User: The target is a cytoplasmic protein from Streptomyces.

Target sequence: MAATGLADVKVGDPLVLVTGNRFRGDEPVTVSRIGTKYLYVTLHGHERRERFDRKTGVEEGNVGIRARLMTQPQYDEMKQRESLFMELLAAGINVKHEVRPEVTTDQLRALLAVIKPAA

Starting minibinder: SAYRTLYNIYKIYRSIFLYIMDSLLSKGKSPKILRIVSKLIKINKIIYDIFEKLLIIVDELEKGDDEKEADDEEEQQ

The two are predicted to dock like this:
């Protein structure tokens, strides 16, 4: 946990831009500037004007689905959690969207182990 | 600004595209529907690339016409 998150990012560090567009995929970006309130990134060699919250990585604004910056470990955990939710669903457990933030990744693994101990 | 407007149009396009794809895929996965979906994904890639290039161009034009100062203080240590 201590090495996860955006607190320690520096200019030049790679991040993942998560847009929510499942037909395009997420994109590697590079930190170009770090402000007190915002992060800025370069995508495909050009610094973007969009601002991302310095602490959460969430895109500033309220139009459409907001993109989010993640470190590679944050992104990997998000993908692991998605896989665990899909495995639970296949086993008959639908974890409702509003409950998901309250369940840790370790709790998801434990729940799946109870249901599928020999799989 | 023209950049902000263009970026908002891009986000609206993305939302509409996702809605259309979900609608088509909800009708089933016949060979004809899958072929249409495949063509739409290819078209979407082209449109995304165009928007990206347009955003870069408009950003450069606005910088050249008026130098804007960001109000966010630099945090680098």
């Amino acid at each position: 946990m201590a090495a996860t998150g955006l607190a320690d990012v520096k200019v030049g560090d790679p991040l993942v831009l998560v847009t929510g567009n499942r037909f395009r995929g997420d994109e590697p970006v590079t930190v170009s500037r770090i402000g007190t309130k915002y992060l800025y990134v370069t995508l495909h060699g050009h610094e973007r004007r969009e601002r991302f919250d310095r602490k959460t990585g969430v895109e500033e604004g309220n139009v459409g689905i907001r993109a989010r910056l993640m470190t590679q470990p944050q992104y990997d955990e998000m993908k692991q959690r998605e896989s665990l939710f899909m495995e639970l669903l296949a086993a008959g457990i639908n974890v409702k969207h509003e409950v998901r933030p309250e369940v840790t990744t370790d709790q998801l693994r434990a729940l799946l182990a109870v249901i599928k101990p020999a799989a | 600004s023209a950049y902000r407007t263009l970026y908002n149009i891009y986000k609206i396009y993305r939302s509409i595209f996702l809605y259309i794809m979900d609608s088509l895929l909800s009708k089933g996965k016949s060979p004809k529907i899958l072929r249409i979906v495949s063509k739409l994904i290819k078209i979407n890639k082209i449109i995304y690339d165009i928007f990206e290039k347009l955003l870069i161009i408009v950003d450069e034009l606005e910088k050249g016409d008026d130098e804007k100062e960001a109000d966010d203080e630099e945090e680098q240590q």

All structures and binding effects here are computed predictions, not laboratory measurements.

What happens with the binder mutations Y7→N and K11→W?

Expert: In helix 1, Y7 touches target E50 and hydrogen-bonds to E59, while K11 salt-bridges E59 and contacts V63 and G64. The modelled interface deteriorates sharply, and the candidate cannot be placed reliably. Removing both partners of E59 may be responsible.

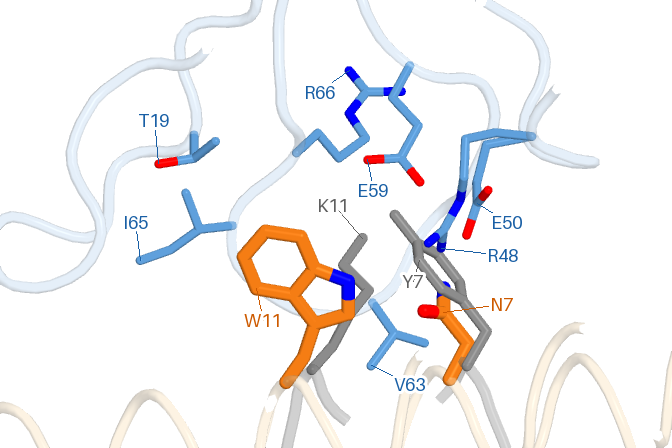
Y7→N and K11→W near target E50, E59 and V63, with old side chains gray, new ones orange and target residues blue. Throughout, dashed lines are the polar contacts of just the one model drawn; the text counts only contacts that most of the models share.

User: What about E52→Q and L55→A?

Expert: In helix 2, E52 hydrogen-bonds to target H44, and L55 grazes R48. The modelled interface deteriorates. With no dependable pose, the cause is unclear.

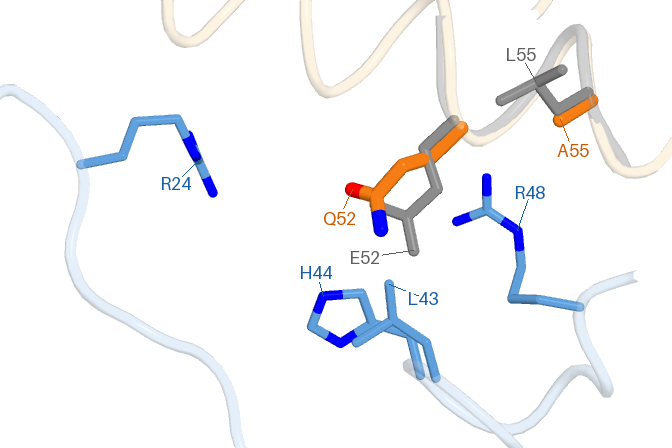
E52→Q and L55→A near target H44 and R48.

User: And M21→F with D72→I?

Expert: M21, in helix 1, rests against target F23; D72, in the tail, hydrogen-bonds to the backbone of target T36, K37 and Y38. Here the modelled interface deteriorates. F21 touches target R22 and F23, but I72 makes no lasting contact, probably because its side chain cannot accept hydrogen bonds.

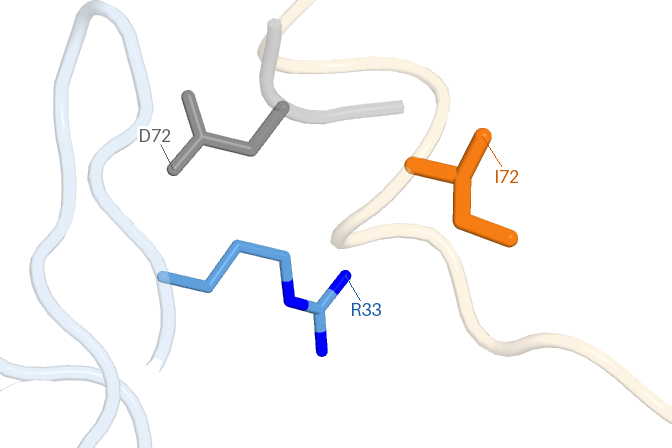
D72→I near target R33, with the old binder overlaid on the new pose.

User: How do M21→K and E75→D fare?

Expert: M21 contacts target F23, while tail residue E75 pairs backbones with target I34 and salt-bridges R54. The modelled interface deteriorates severely, leaving the pose uncertain. A charge may suit the nonpolar F23 patch poorly, or aspartate may be too short for R54.

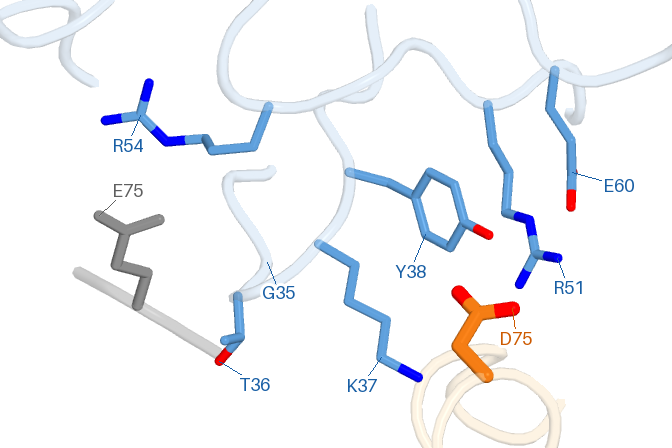
E75→D near target G35 and R54, with the candidate overlaid on the earlier pose.

User: What of M21→P and E52→I?

Expert: M21 lies against target F23, and E52 against H44. A large deterioration of the modelled interface follows, with no trustworthy placement. Proline plausibly disrupts helix 1, though its effect is not isolated.

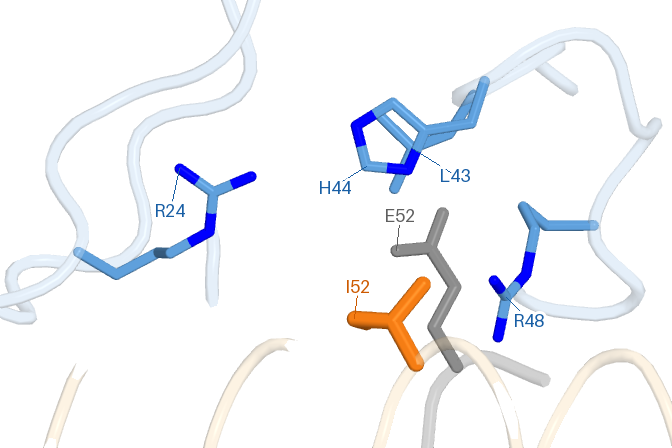
E52→I near target H44 and R48.

User: What do N44→D and E52→M do?

Expert: N44, in helix 2, only brushes target N21, and E52 hydrogen-bonds to H44. The modelled interface improves, and this candidate becomes the parent sequence. D44 hydrogen-bonds to target N21, M52 grazes R48, and binder Y10 gains a hydrogen bond to target R24. The new polar contacts may explain the gain, though either mutation could contribute; the H44 bond appears dispensable.

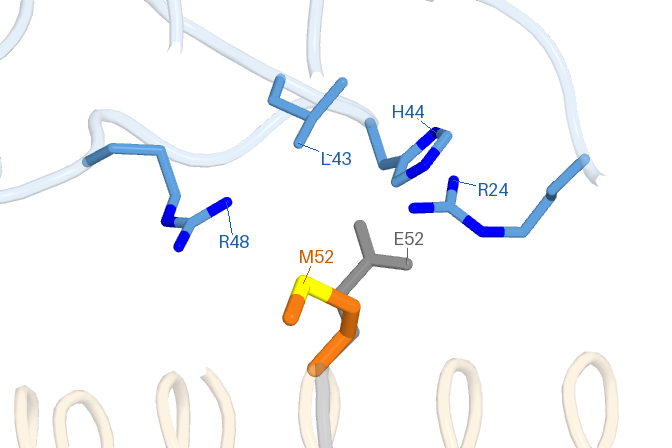
E52→M near target H44 and R48.

User: From that parent sequence, what about Y7→R and E75→Q?

Expert: Y7 contacts target E50 and E59; E75 holds target I34, G35 and R54. This pair makes the modelled interface deteriorate. R7 salt-bridges both glutamates but sits near the target's positive R48, and Q75 merely skims T36. Repulsion or a loosened tail could outweigh the new bridges.

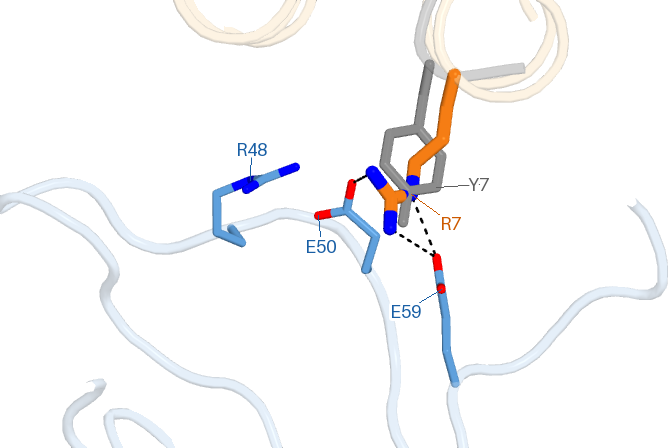
Y7→R near target R48, E50 and E59.

User: And E62→D with E69→I?

Expert: E62, in helix 2, salt-bridges target R49; E69, in the tail, has no regular partner. The modelled interface is essentially unchanged, so the parent sequence stays. D62 keeps the bridge, suggesting that either acid serves, and I69 remains unengaged.

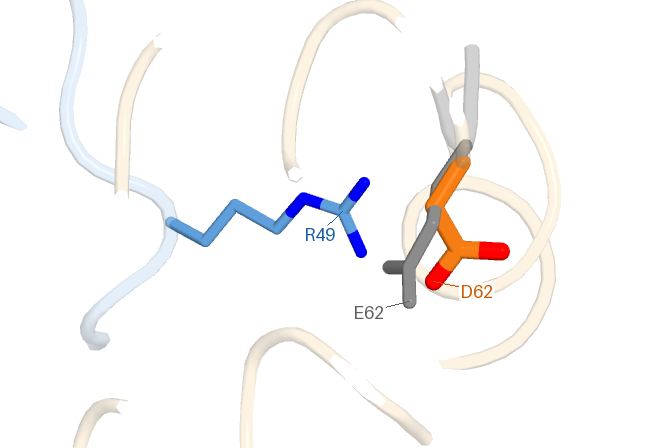
E62→D beside target R49.

User: How about R14→Y and I41→Y?

Expert: R14, in helix 1, hydrogen-bonds to the backbone of target I65, and I41, in helix 2, touches F23. The modelled interface deteriorates. Y14 bonds to the target backbone at T19 and N21, and Y41 still meets F23, but binder D44 loses its bond to N21. The added rings may fit this region awkwardly.

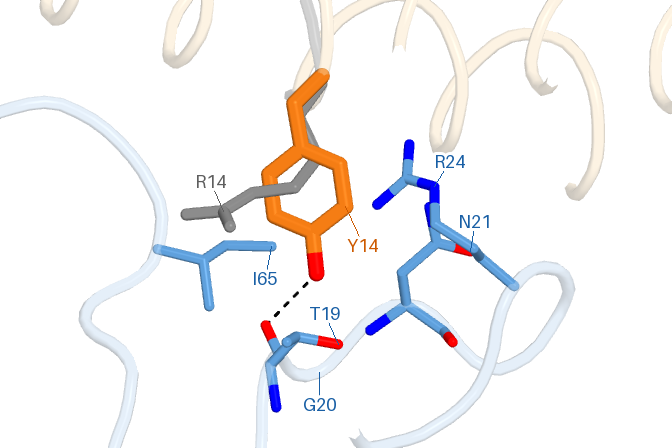
R14→Y near target T19, N21 and I65.

User: What comes of I12→A and E73→K?

Expert: I12, in helix 1, scarcely reaches target V63; E73 hydrogen-bonds to target T36 through its own backbone. The modelled interface holds about level, and neither mutation is kept. A12 has no stable contact, while K73 preserves the bonds, presumably because they do not involve its side chain.

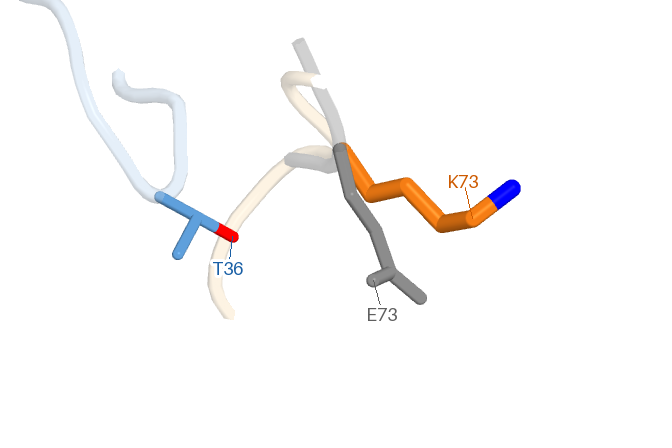
E73→K beside target T36.

User: And Y3→A with E74→L?

Expert: Y3, early in helix 1, lies against target R49 and hydrogen-bonds to E50; tail residue E74 touches target R33. Together, the mutations make the modelled interface deteriorate. A3 retains only R49, and L74 still touches R33. Losing the tyrosine's contacts or the acid near R33 might be the cost.

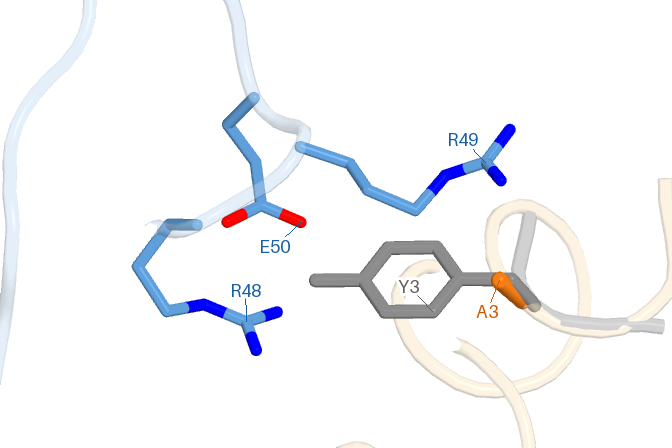
Y3→A near target R49 and E50.

User: What about Y3→G and L25→M?

Expert: Y3 contacts target R49 and E50, and L25, in helix 1, touches F23. Little changes in the modelled interface overall, and the parent sequence stands. G3 hardly reaches R49 and M25 disengages, but binder S1 gains a hydrogen bond to R49, perhaps compensating. Y3 therefore seems not to be essential.

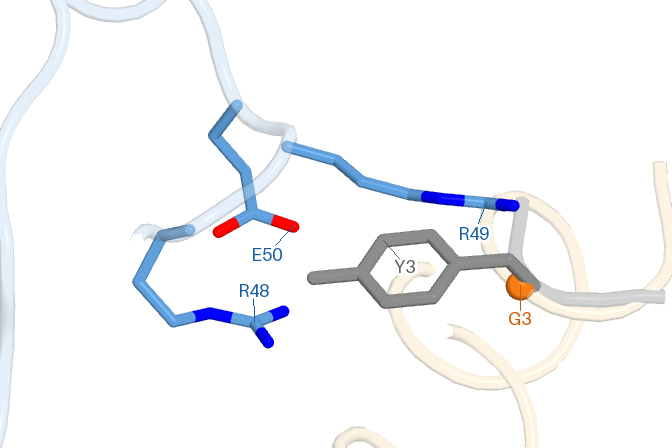
Y3→G near target R49 and E50.

User: How do R14→N and K27→I fare?

Expert: R14 bonds to the backbone of target I65, while K27, also in helix 1, has no consistent partner. The modelled interface improves, making this candidate the parent sequence. N14 hydrogen-bonds to target N21 and R24, binder K11 shifts its bond from the V63 backbone to that of I65, and binder Y48 settles against target E27. A compact amide probably suits this polar site, although I27, still out of contact, could help indirectly.

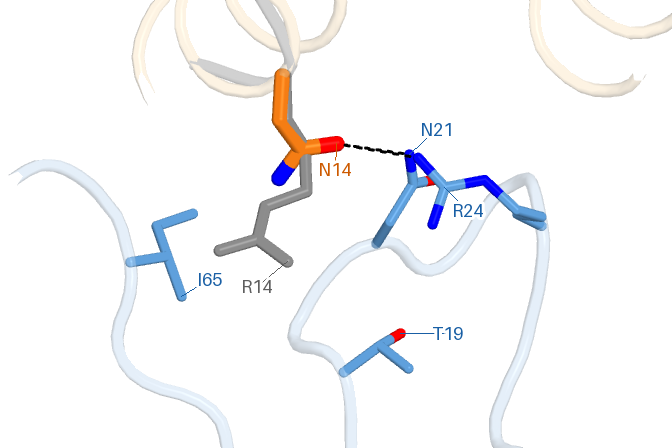
R14→N near target N21, R24 and I65.

User: What happens with Y48→I and E74→D?

Expert: Y48, in helix 2, lies against target R24 and hydrogen-bonds to E27; E74 touches target R33. The result is a deterioration of the modelled interface. D74 gains a salt bridge to R33, but I48 loses E27, and binder Y10 loses its bond to R24. The tyrosine's reach and hydroxyl likely support that network.

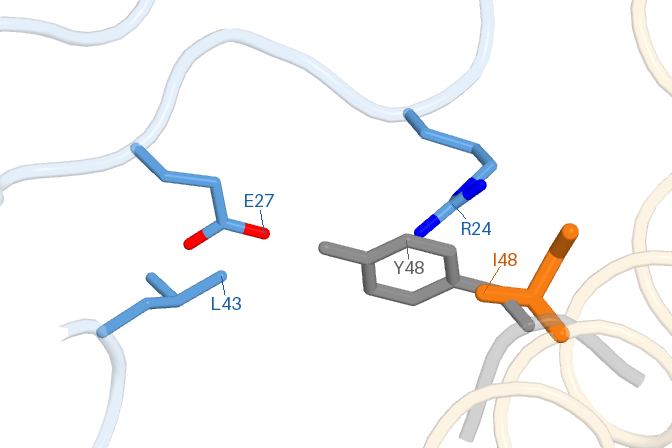
Y48→I near target R24 and E27.

User: And N8→D with Q76→R?

Expert: N8, in helix 1, touches target V63; Q76, in the tail, has no persistent contact. The modelled interface stays much the same, so neither is carried forward. The similarly sized D8 still meets V63 and R76 stays free, which may explain the tolerance.

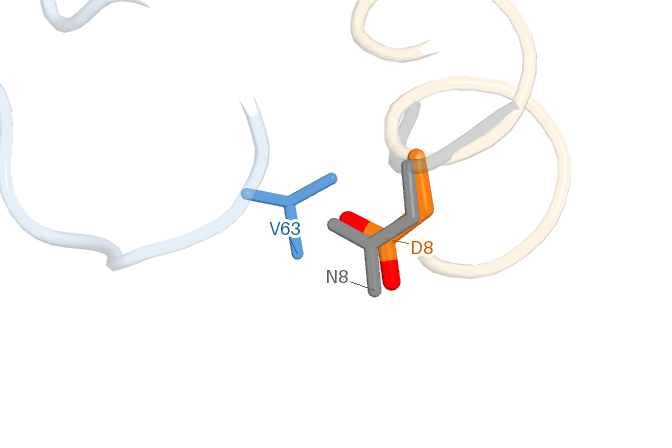
N8→D beside target V63.

User: What about K11→Y and E73→S?

Expert: K11 salt-bridges target E59, touches V63 and bonds to the I65 backbone; E73 pairs backbones with target T36. The modelled interface deteriorates greatly. Y11 bonds to the V63 and I65 backbones but forms no salt bridge, S73 only grazes T36, and binder Y7 and N8 lose packing. The missing positive charge is a plausible cause, though the tail may contribute.

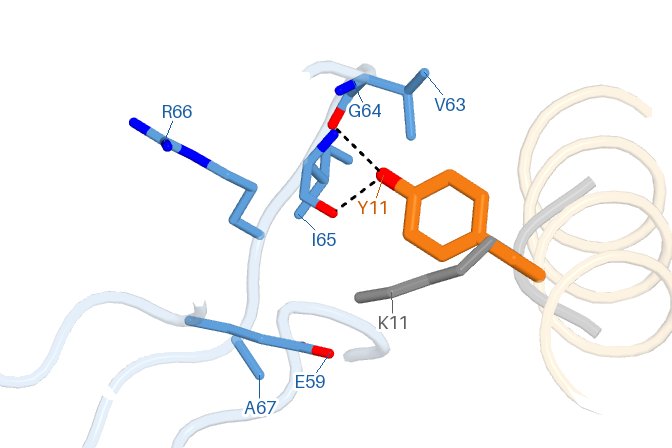
K11→Y near target E59, V63 and I65.

User: Which design is best overall?

Expert: It is the parent sequence carrying R14→N, K27→I, N44→D and E52→M. Its modelled interface improves greatly on the start and is predicted with confidence.

Final sequence: SAYRTLYNIYKIYNSIFLYIMDSLLSIGKSPKILRIVSKLIKIDKIIYDIFMKLLIIVDELEKGDDEKEADDEEEQQ

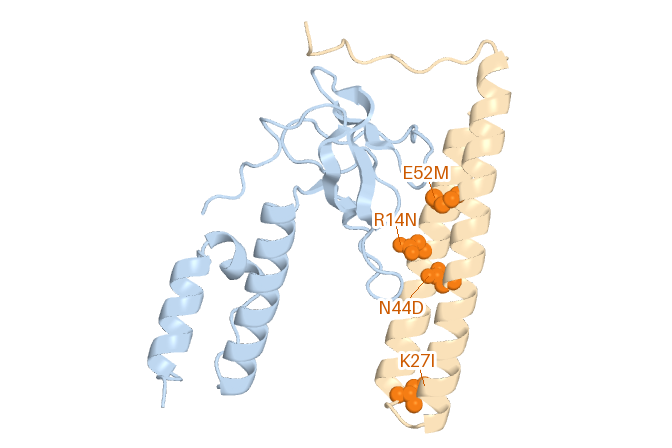
The final complex, with the target pale blue, the binder pale orange and side chains that differ from the start as orange spheres.

User: What does this target want from a binder?

Expert: Because the mutations come in pairs, individual preferences are inferences. On helix 1, the predictions favor Y7 and a positive K11 facing target E50 and E59. Around target F23, they favor nonpolar packing from binder F17, L18, M21 and I41. Near target N21, R24 and E27, they favor a polar network of binder Y10, a compact N14, Y48 and an acidic D44, which salt-bridges R24 in the final model. In the tail, they favor D72 against the target backbone from T36 to Y38, and E75 reaching target R54.

Binder positions 8, 12, 62, 69 and 76 appear to tolerate the changes tried. The predictions argue against aromatics at 11, lysine or proline at 21, tyrosines at both 14 and 41, and replacing Y7, Y48, D72 or E75.